The target is a DUF6593 domain-containing protein from an unclassified Peniophora.

Target sequence: MELHFMSEDILNTIARDHHGKPVYRIATSSALIPINRTTTISRFEPCTHEDEKLDEATKTALEGDEGDTDLAGYDEHVVAQIVWHGMKQSVFKFAGLEILLKVDEYLPPTSVMKRRRTLNASSGDAYQWAFDERHCWLEEAASRPSGKGVVVAKFHQSVAGLKQNCKHSRLDIDRSLLPILDEVLVSFVWCERRRTERELKSTLGSLSQHL

Starting minibinder: DEEEQERKLSNLRFKFHIAWIRLKKLKKKSKSGGSSDSKKEIRKALKQLAKLLIELIEMAEKA

Folding the sequences together gives this model.
């Protein structure tokens, strides 16, 4: 499965599948500035009942305001929220639960540099996110006889001006992950944001060394 | 229909998994320096796990 992100800002985008169907919304609440450091992740579901509720008046209002009519046929259900902290760990809140998990509880680090994070899926399988300044990918846990995790998801950043098929960033996800797609996406958002922060810090560190 | 049932089951499994992670952390804290607040939070987490387990069993009986 491929999730194509319609915006460069992973914290404010829509993820669409290969066919262009909306799958996820990632939104950080603020009309002018992201003052509220909460990212909400929602999943789109086709309106089988909502088609009867979304009469012409409602559809007309959505078309007039948004200018994007393909979203009008979908319900959004919140999956999770990520609360970003500058000095403290990020916190995850999952829809329908009165439970807050710190990032080290949900995605335990496996190294001192915290460049690898364990994802213990609800299926009972274990995975490991890995990221550096340039890359973000998910491996199966290294419990296999080969001693190495197979890559089961990989993020591809957009490349300006090279090819039209690279216009949008995308997350490539193995079919085996479809039953836990929400868990993959929620954990991805945190890991990719963390990768971006480390990229910036690495750039600034290099500049200070050359001064 | 069948896809909707599978999605509901996956959501319940995920909620149970999250509650289980929370419980494991609370047990670890209680062992290192137990307070009455820790025991209260453990009880709350156990009640939530029990509720989710009942929902999972009911969903499995419908399949």
């Amino acid at each position: 499965m491929e999730l194509h992100f319609m915006s460069e800002d992973i914290l404010n985008t829509i993820a669409r599948d290969h066919h262009g169907k909306p799958v996820y919304r990632i939104a950080t609440s603020s009309a002018l500035i992201p003052i509220n450091r909460t990212t909400t992740i929602s999943r789109f579901e086709p309106c089988t009942h909502e088609d009867e509720k979304l009469d012409e008046a409602t559809k007309t209002a959505l078309e007039g305001d948004e200018g994007d009519t393909d979203l009008a046929g979908y319900d959004e259900h919140v999956v999770a929220q990520i609360v970003w902290h500058g000095m403290k760990q990020s916190v995850f809140k999952f829809a329908g639960l009165e439970i807050l998990l710190k990032v080290d509880e949900y995605l335990p680090p496996t190294s001192v540099m915290k460049r690898r994070r364990t994802l213990n899926a609800s299926s009972g399988d274990a995975y490991q996110w890995a990221f550096d300044e340039r890359h973000c990918w998910l491996e199966e846990a290294a419990s296999r006889p080969s001693g190495k995790g197979v890559v089961v998801a990989k993020f591809h950043q957009s490349v300006a001006g090279l090819k039209q098929n690279c216009k949008h960033s995308r997350l490539d996800i193995d079919r085996s992950l479809l039953p836990i797609l929400d868990e993959v996406l929620v954990s991805f958002v945190w890991c990719e944001r963390r990768r971006t922060e480390r990229e910036l810090k690495s750039t600034l560190g290099s500049l200070s060394q050359h001064l | 229909d069948e896809e909707e049932q599978e999605r509901k089951l996956s959501n319940l499994r995920f909620k149970f998994h999250i509650a289980w992670i929370r419980l494991k952390k609370l047990k670890k804290k209680s062992k290192s320096g137990g307070s009455s607040d820790s025991k209260k939070e453990i009880r709350k987490a156990l009640k939530q796990l029990a509720k989710l387990l009942i929902e999972l069993i009911e969903m499995a009986e419908k399949a």

All structures and outcomes here are computed predictions, not laboratory measurements.

## Design 1

Q: The binder's His17, in its first helix, hydrogen-bonds to the backbone of target Asn120 and packs against Asn120, Ala121 and Ser122. What does His17 to Asn do?

A: Predicted affinity increases greatly, and the mutation is carried forward. Asn17 keeps the hydrogen bond and packs only on Ser122, so a smaller polar group probably fits more comfortably. Elsewhere, binder Phe14 reaches target Asp182, and binder Lys44 forms a salt bridge with target Glu98.

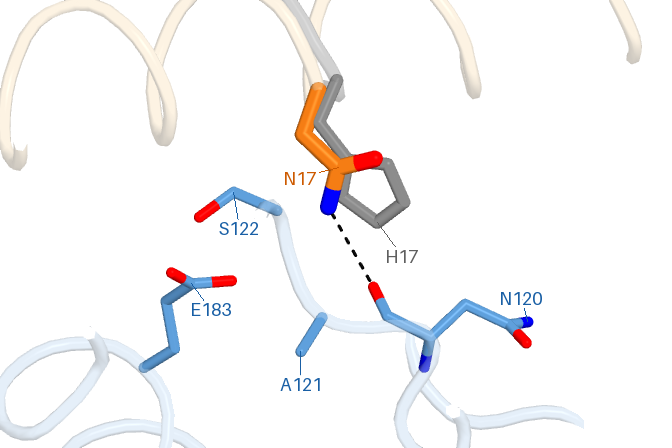
His17 to Asn, with the old side chain gray, the new one orange, and target Asn120, Ala121, Ser122 and Glu183 blue. These views use one predicted model apiece and draw its polar contacts as dashes; the text follows the consensus of the predictions, so the two can differ.

## Design 2

Q: Binder Glu4 has no steady contact with the target. Does Glu4 to Lys matter?

A: Predicted affinity is essentially unchanged, so Glu4 stays. Lysine finds no steady partner either, and the binder's Lys44 salt bridge disappears at no evident cost.

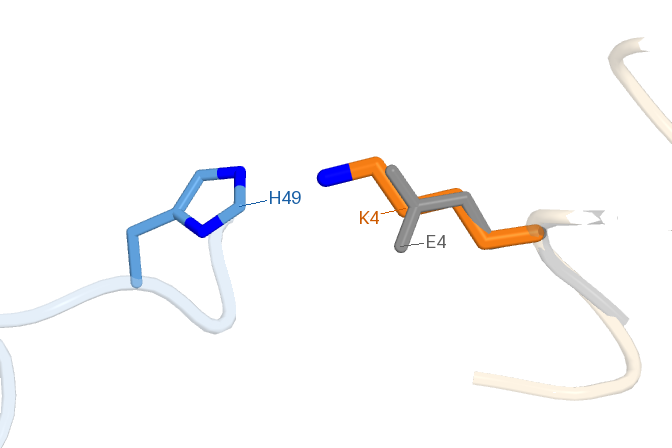
Glu4 to Lys, with target His49.

## Design 3

Q: Binder Ser10 hydrogen-bonds to the backbone of target Pro179. What follows from Ser10 to Thr?

A: Predicted affinity decreases, and serine is kept. Thr10 only grazes Pro179, perhaps because its extra methyl group hinders the hydrogen bond. The Lys44 salt bridge is also lost.

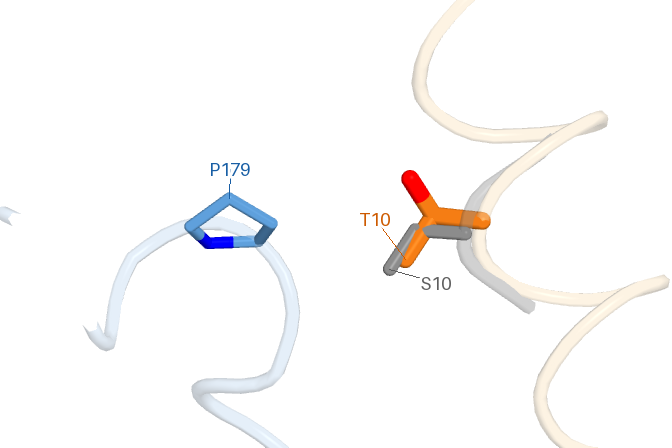
Ser10 to Thr, with target Pro179.

## Design 4

Q: Binder Phe14 packs on target Phe94, Asp182 and Glu183, and Lys15 on Leu97. Lys25 forms a salt bridge with target Glu105, while Gln48, in the second helix, touches Ile99. What about Phe14 to Ile, Lys15 to Arg, Lys25 to Tyr and Gln48 to Trp together?

A: Predicted affinity increases, making this the best design so far. Ile14 retains target Phe94 and Glu183, and Tyr25 packs on Glu105 without a salt bridge. Arg15 hydrogen-bonds to the backbone of target Ala95 and packs on Gly96 and Leu97, while Trp48 covers Leu97, Glu98 and Ile99. Binder Lys44 now bonds to the backbone of Glu98, and Ser10 loses its hydrogen bond. Fuller coverage of this target loop may explain the gain, but no single mutation can be credited.

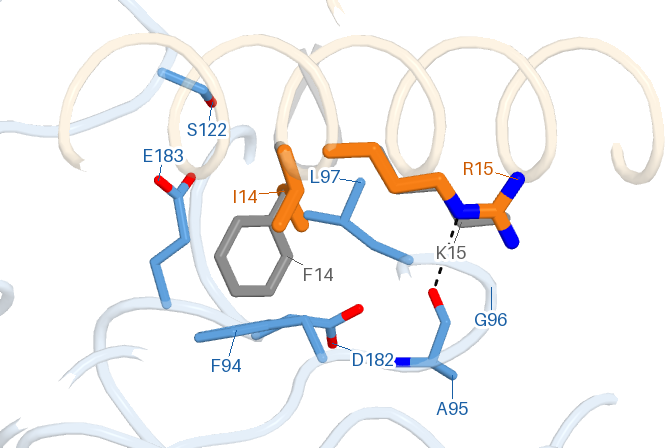
Phe14 to Ile and Lys15 to Arg, with target Phe94, Ala95, Gly96, Leu97 and Glu183.

## Design 5

Q: Binder Asn17 hydrogen-bonds to target Asn120 and, in this model, Glu183. Tyr25 packs on target Glu105, Lys44 bonds to Glu98, and Leu52 grazes Leu97. How do Asn17 to His, Tyr25 to Trp, Lys44 to Asn and Leu52 to Glu fare?

A: Predicted affinity decreases sharply, and the set is dropped. No reliable binding arrangement emerges. Restoring histidine undoes an earlier gain, but the other mutations may share the blame.

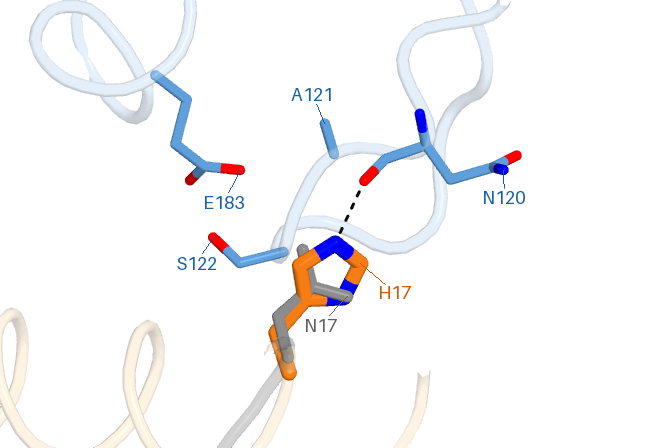
Asn17 to His, with target Asn120, Ala121, Ser122 and Glu183.

## Design 6

Q: Binder Ile21 packs against target Leu101. What happens with Ile21 to Tyr?

A: There is a large decrease in predicted affinity, so Ile21 stays. The binder's placement becomes uncertain, possibly because the long ring cannot fit where isoleucine meets leucine.

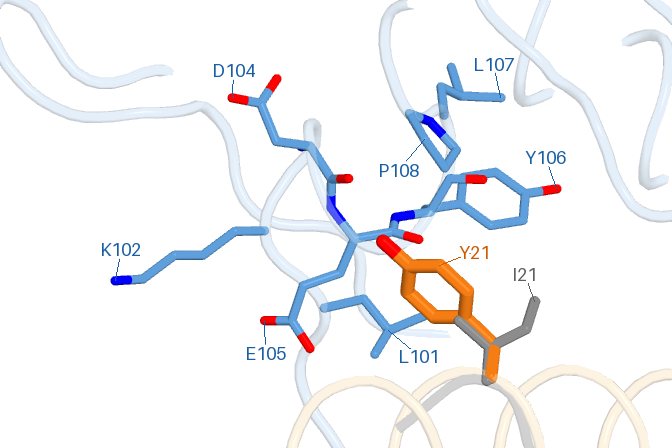
Ile21 to Tyr, overlaid on the earlier design's pose, with target Leu101, Glu105 and Tyr106.

## Design 7

Q: Binder Arg7 lies against target Glu45 and His77. What is the effect of Arg7 to Glu?

A: Predicted affinity decreases steeply, and arginine is retained. The complex cannot be modelled with confidence. Placing a negative charge beside Glu45 plausibly turns attraction into repulsion.

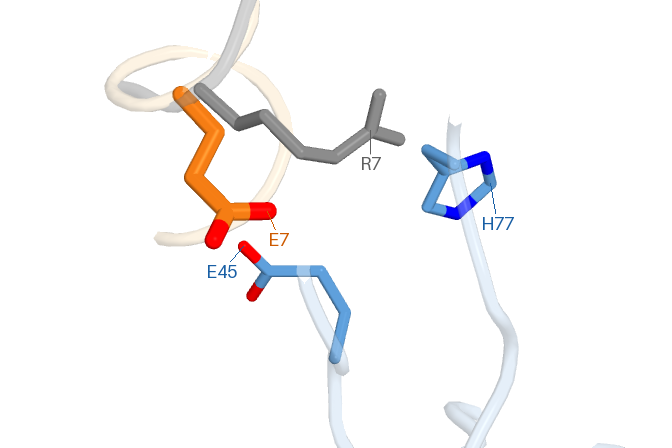
Arg7 to Glu, overlaid on the earlier design's pose, with target Glu45 and His77.

## Design 8

Q: Binder Ile18 sits among target Phe94, Leu97, Leu101 and Tyr106. How does Ile18 to Tyr compare with the best design so far?

A: A large decrease in predicted affinity rules it out, and no dependable pose remains. This hydrophobic pocket probably suits isoleucine's shape better than a bulky ring with a polar tip.

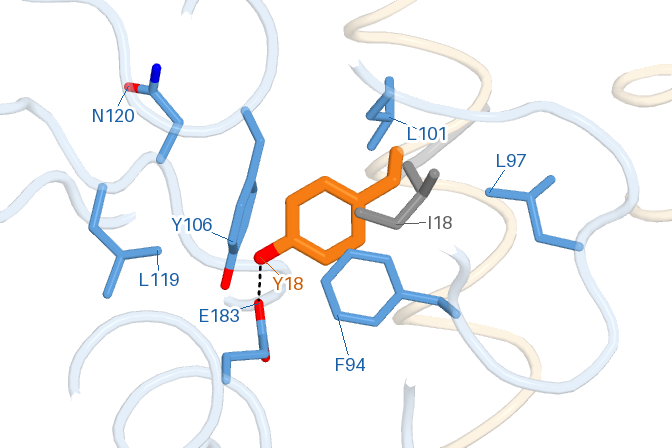
Ile18 to Tyr, with target Phe94, Leu97, Leu101 and Tyr106.

## Design 9

Q: Binder Ile14 touches target Phe94 and Glu183, and Ile21 touches Leu101. Ala19 grazes target Leu97 and Ile99, and Ala45 grazes Ile99. What comes of Ile14 to Val, Ala19 to Val, Ile21 to Gln and Ala45 to Arg?

A: Predicted affinity decreases greatly, and none is kept. With the pose uncertain, the cause is open: the isoleucine mutations may thin the hydrophobic packing, while the alanine mutations may crowd the target loop.

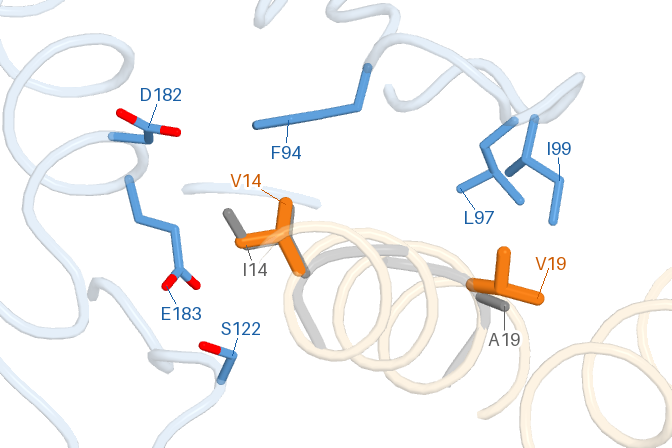
Ile14 to Val and Ala19 to Val, overlaid on the earlier design's pose, with target Phe94, Leu97, Ile99 and Glu183.

## Design 10

Q: Binder Ile18 fills the hydrophobic pocket, and Arg22 packs on target Ile99 and Leu101 while pairing with Glu105. Tyr25 touches Glu105 too, and Leu52 grazes Leu97. What do Ile18 to Val, Arg22 to Thr, Tyr25 to Lys and Leu52 to Thr yield?

A: They bring a steep decrease in predicted affinity and are discarded. The binder has no convincing placement. Shorter side chains at 18 and 22 could forfeit packing and a salt bridge, though neither is tested alone here.

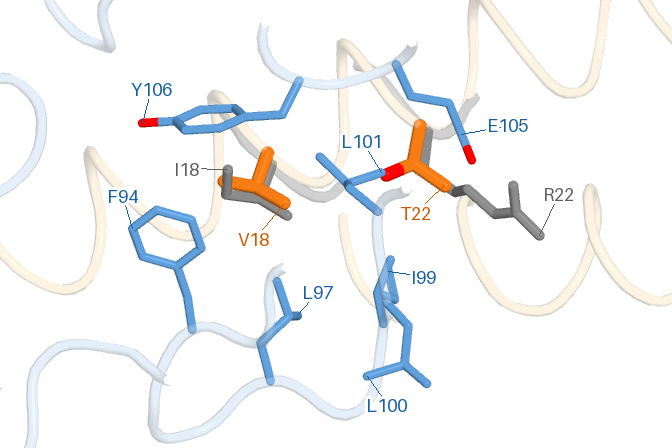
Ile18 to Val and Arg22 to Thr, overlaid on the earlier design's pose, with target Phe94, Ile99, Leu101 and Glu105.

## Design 11

Q: Binder Asn17 touches target Ser122 and hydrogen-bonds to Glu183 and the Asn120 backbone. What about Asn17 to Arg?

A: Predicted affinity decreases sharply, so asparagine stays. No trustworthy pose is found. Arginine could in principle pair with Glu183, but, as with histidine, the site seems to prefer something smaller.

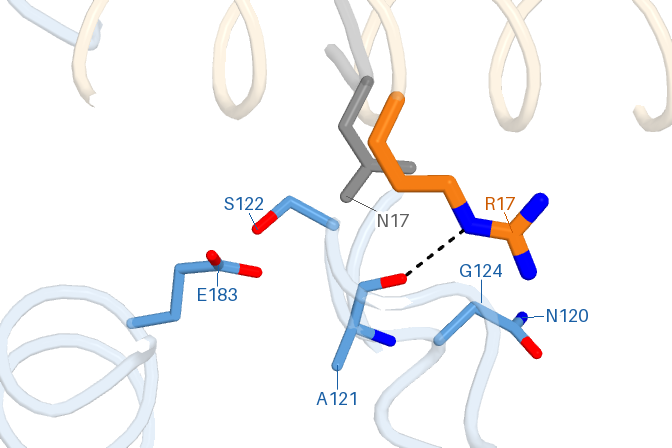
Asn17 to Arg, with target Asn120, Ala121, Ser122 and Glu183.

## Design 12

Q: Binder Ile18 contacts target Phe94, Leu97, Leu101 and Tyr106. How does Ile18 to Thr fare?

A: The decrease in predicted affinity is large, and Ile18 remains. The binding arrangement is unresolved. Threonine is branched like isoleucine but smaller and polar, so, taken with tyrosine, it suggests that the pocket needs both the proper size and a nonpolar surface.

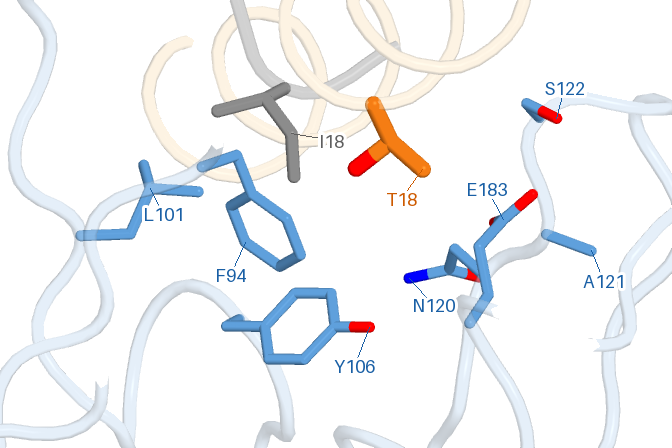
Ile18 to Thr, with target Phe94, Leu101 and Tyr106.

## Design 13

Q: Binder Arg13 only brushes target Ser122. What does Arg13 to Lys change?

A: Predicted affinity holds about steady, and arginine stays. Lysine keeps the charge and the same marginal contact, which probably explains the indifference.

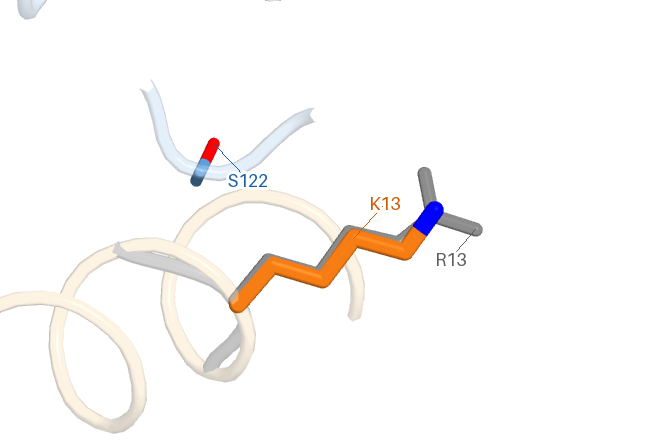
Arg13 to Lys, with target Ser122.

## Design 14

Q: Binder Arg7 touches target Glu45 and His77, and Arg15 bonds to the Ala95 backbone. Ala19 grazes target Leu97 and Ile99, and Tyr25 packs on Glu105. What follows from Arg7 to Lys, Arg15 to Asp, Ala19 to Val and Tyr25 to Asp?

A: Predicted affinity decreases greatly, and the set is rejected. The pose is too uncertain to read. Asp15 probably cannot replace arginine's hydrogen bond, and Asp25 may repel Glu105, but their effects cannot be separated from the rest.

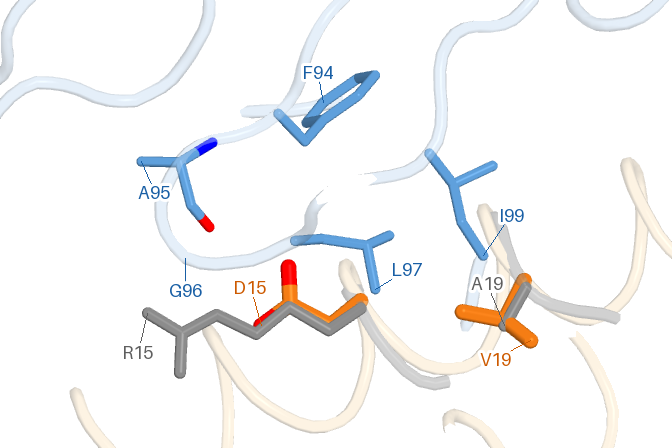
Arg15 to Asp and Ala19 to Val, overlaid on the earlier design's pose, with target Ala95, Gly96, Leu97 and Ile99.

## Design 15

Q: Binder Asn11 makes only glancing contact with target Asp182. What happens with Asn11 to Asp?

A: Predicted affinity increases, giving a new best design so far. Asp11 forms a salt bridge with target Arg43, which apparently outweighs the like charge of nearby Asp182. Binder Trp48 also gains contact with target Gly96.

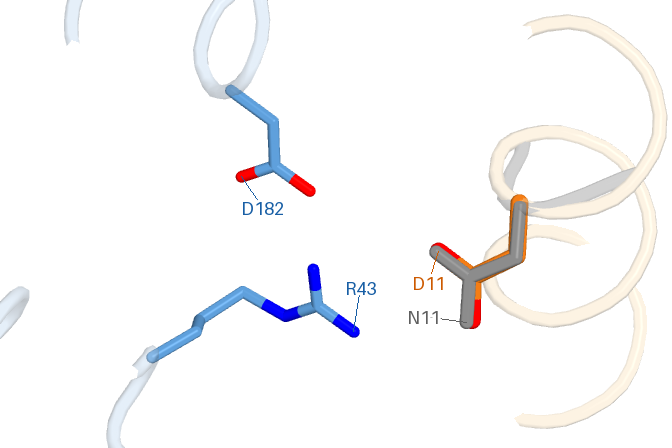
Asn11 to Asp, with target Arg43 and Asp182.

## Design 16

Q: Binder Arg7 pairs with target Glu45, Asn17 bonds to Asn120, Ile18 fills the pocket, and Ile21 touches Leu101. What do Arg7 to Met, Asn17 to Ile, Ile18 to Leu and Ile21 to Thr do together?

A: Predicted affinity decreases steeply, and none is adopted. No credible pose survives. The set removes a charge and a hydrogen-bonding side chain and reshapes the hydrophobic contacts, any of which could be responsible.

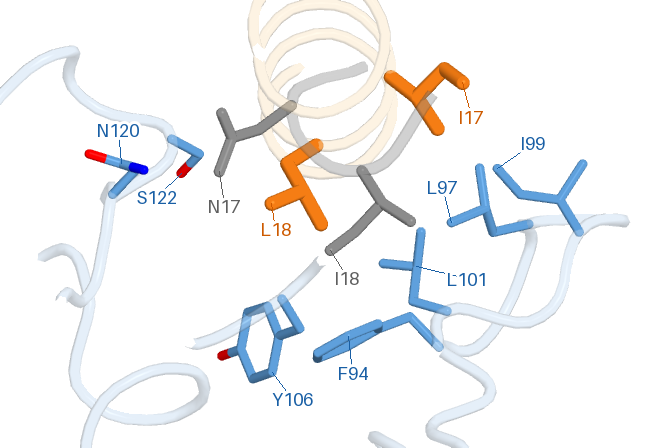
Ile18 to Leu and Asn17 to Ile, with target Phe94, Leu97, Leu101, Tyr106 and Asn120.

## What the target wants

Design 15 is the best overall, with a confidently modelled interface and far higher predicted affinity than the start. It carries Asn11 to Asp, Phe14 to Ile, Lys15 to Arg, His17 to Asn, Lys25 to Tyr and Gln48 to Trp.

Final sequence: DEEEQERKLSDLRIRFNIAWIRLKYLKKKSKSGGSSDSKKEIRKALKWLAKLLIELIEMAEKA

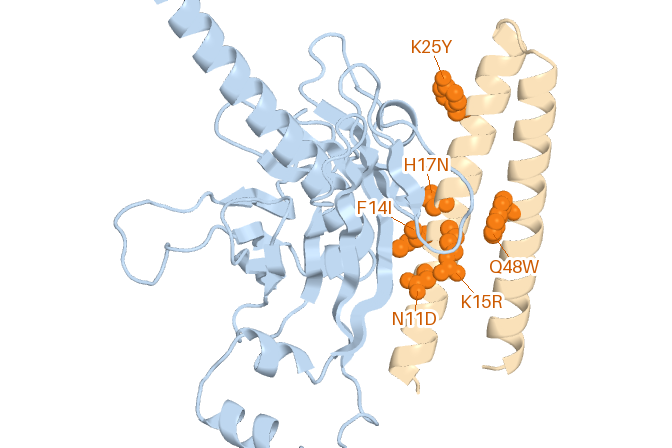
The final complex, with the target pale blue, the binder pale orange, and side chains that differ from the start as orange spheres.

The predictions favor a compact hydrophobic center, with binder Ile18 among target Phe94, Leu97, Leu101 and Tyr106, and Ile21 against Leu101. Beside it, they favor a small polar residue, Asn17, bonding to the target's Asn120 backbone. Charges do best when matched: binder Arg7 with target Glu45, and binder Asp11 with target Arg43.

Binder Ile14, Arg15, Tyr25 and Trp48 are favored as a group, with Arg15 and Trp48 covering the target loop from Ala95 to Ile99. Binder Arg22 and Lys44 also contact that loop, though neither is tested alone. Binder positions 4 and 13 tolerate the lysines tried.

The predictions argue against tyrosine at binder position 18 or 21, threonine at 10 or 18, larger side chains such as histidine or arginine at 17, and a negative charge at 7.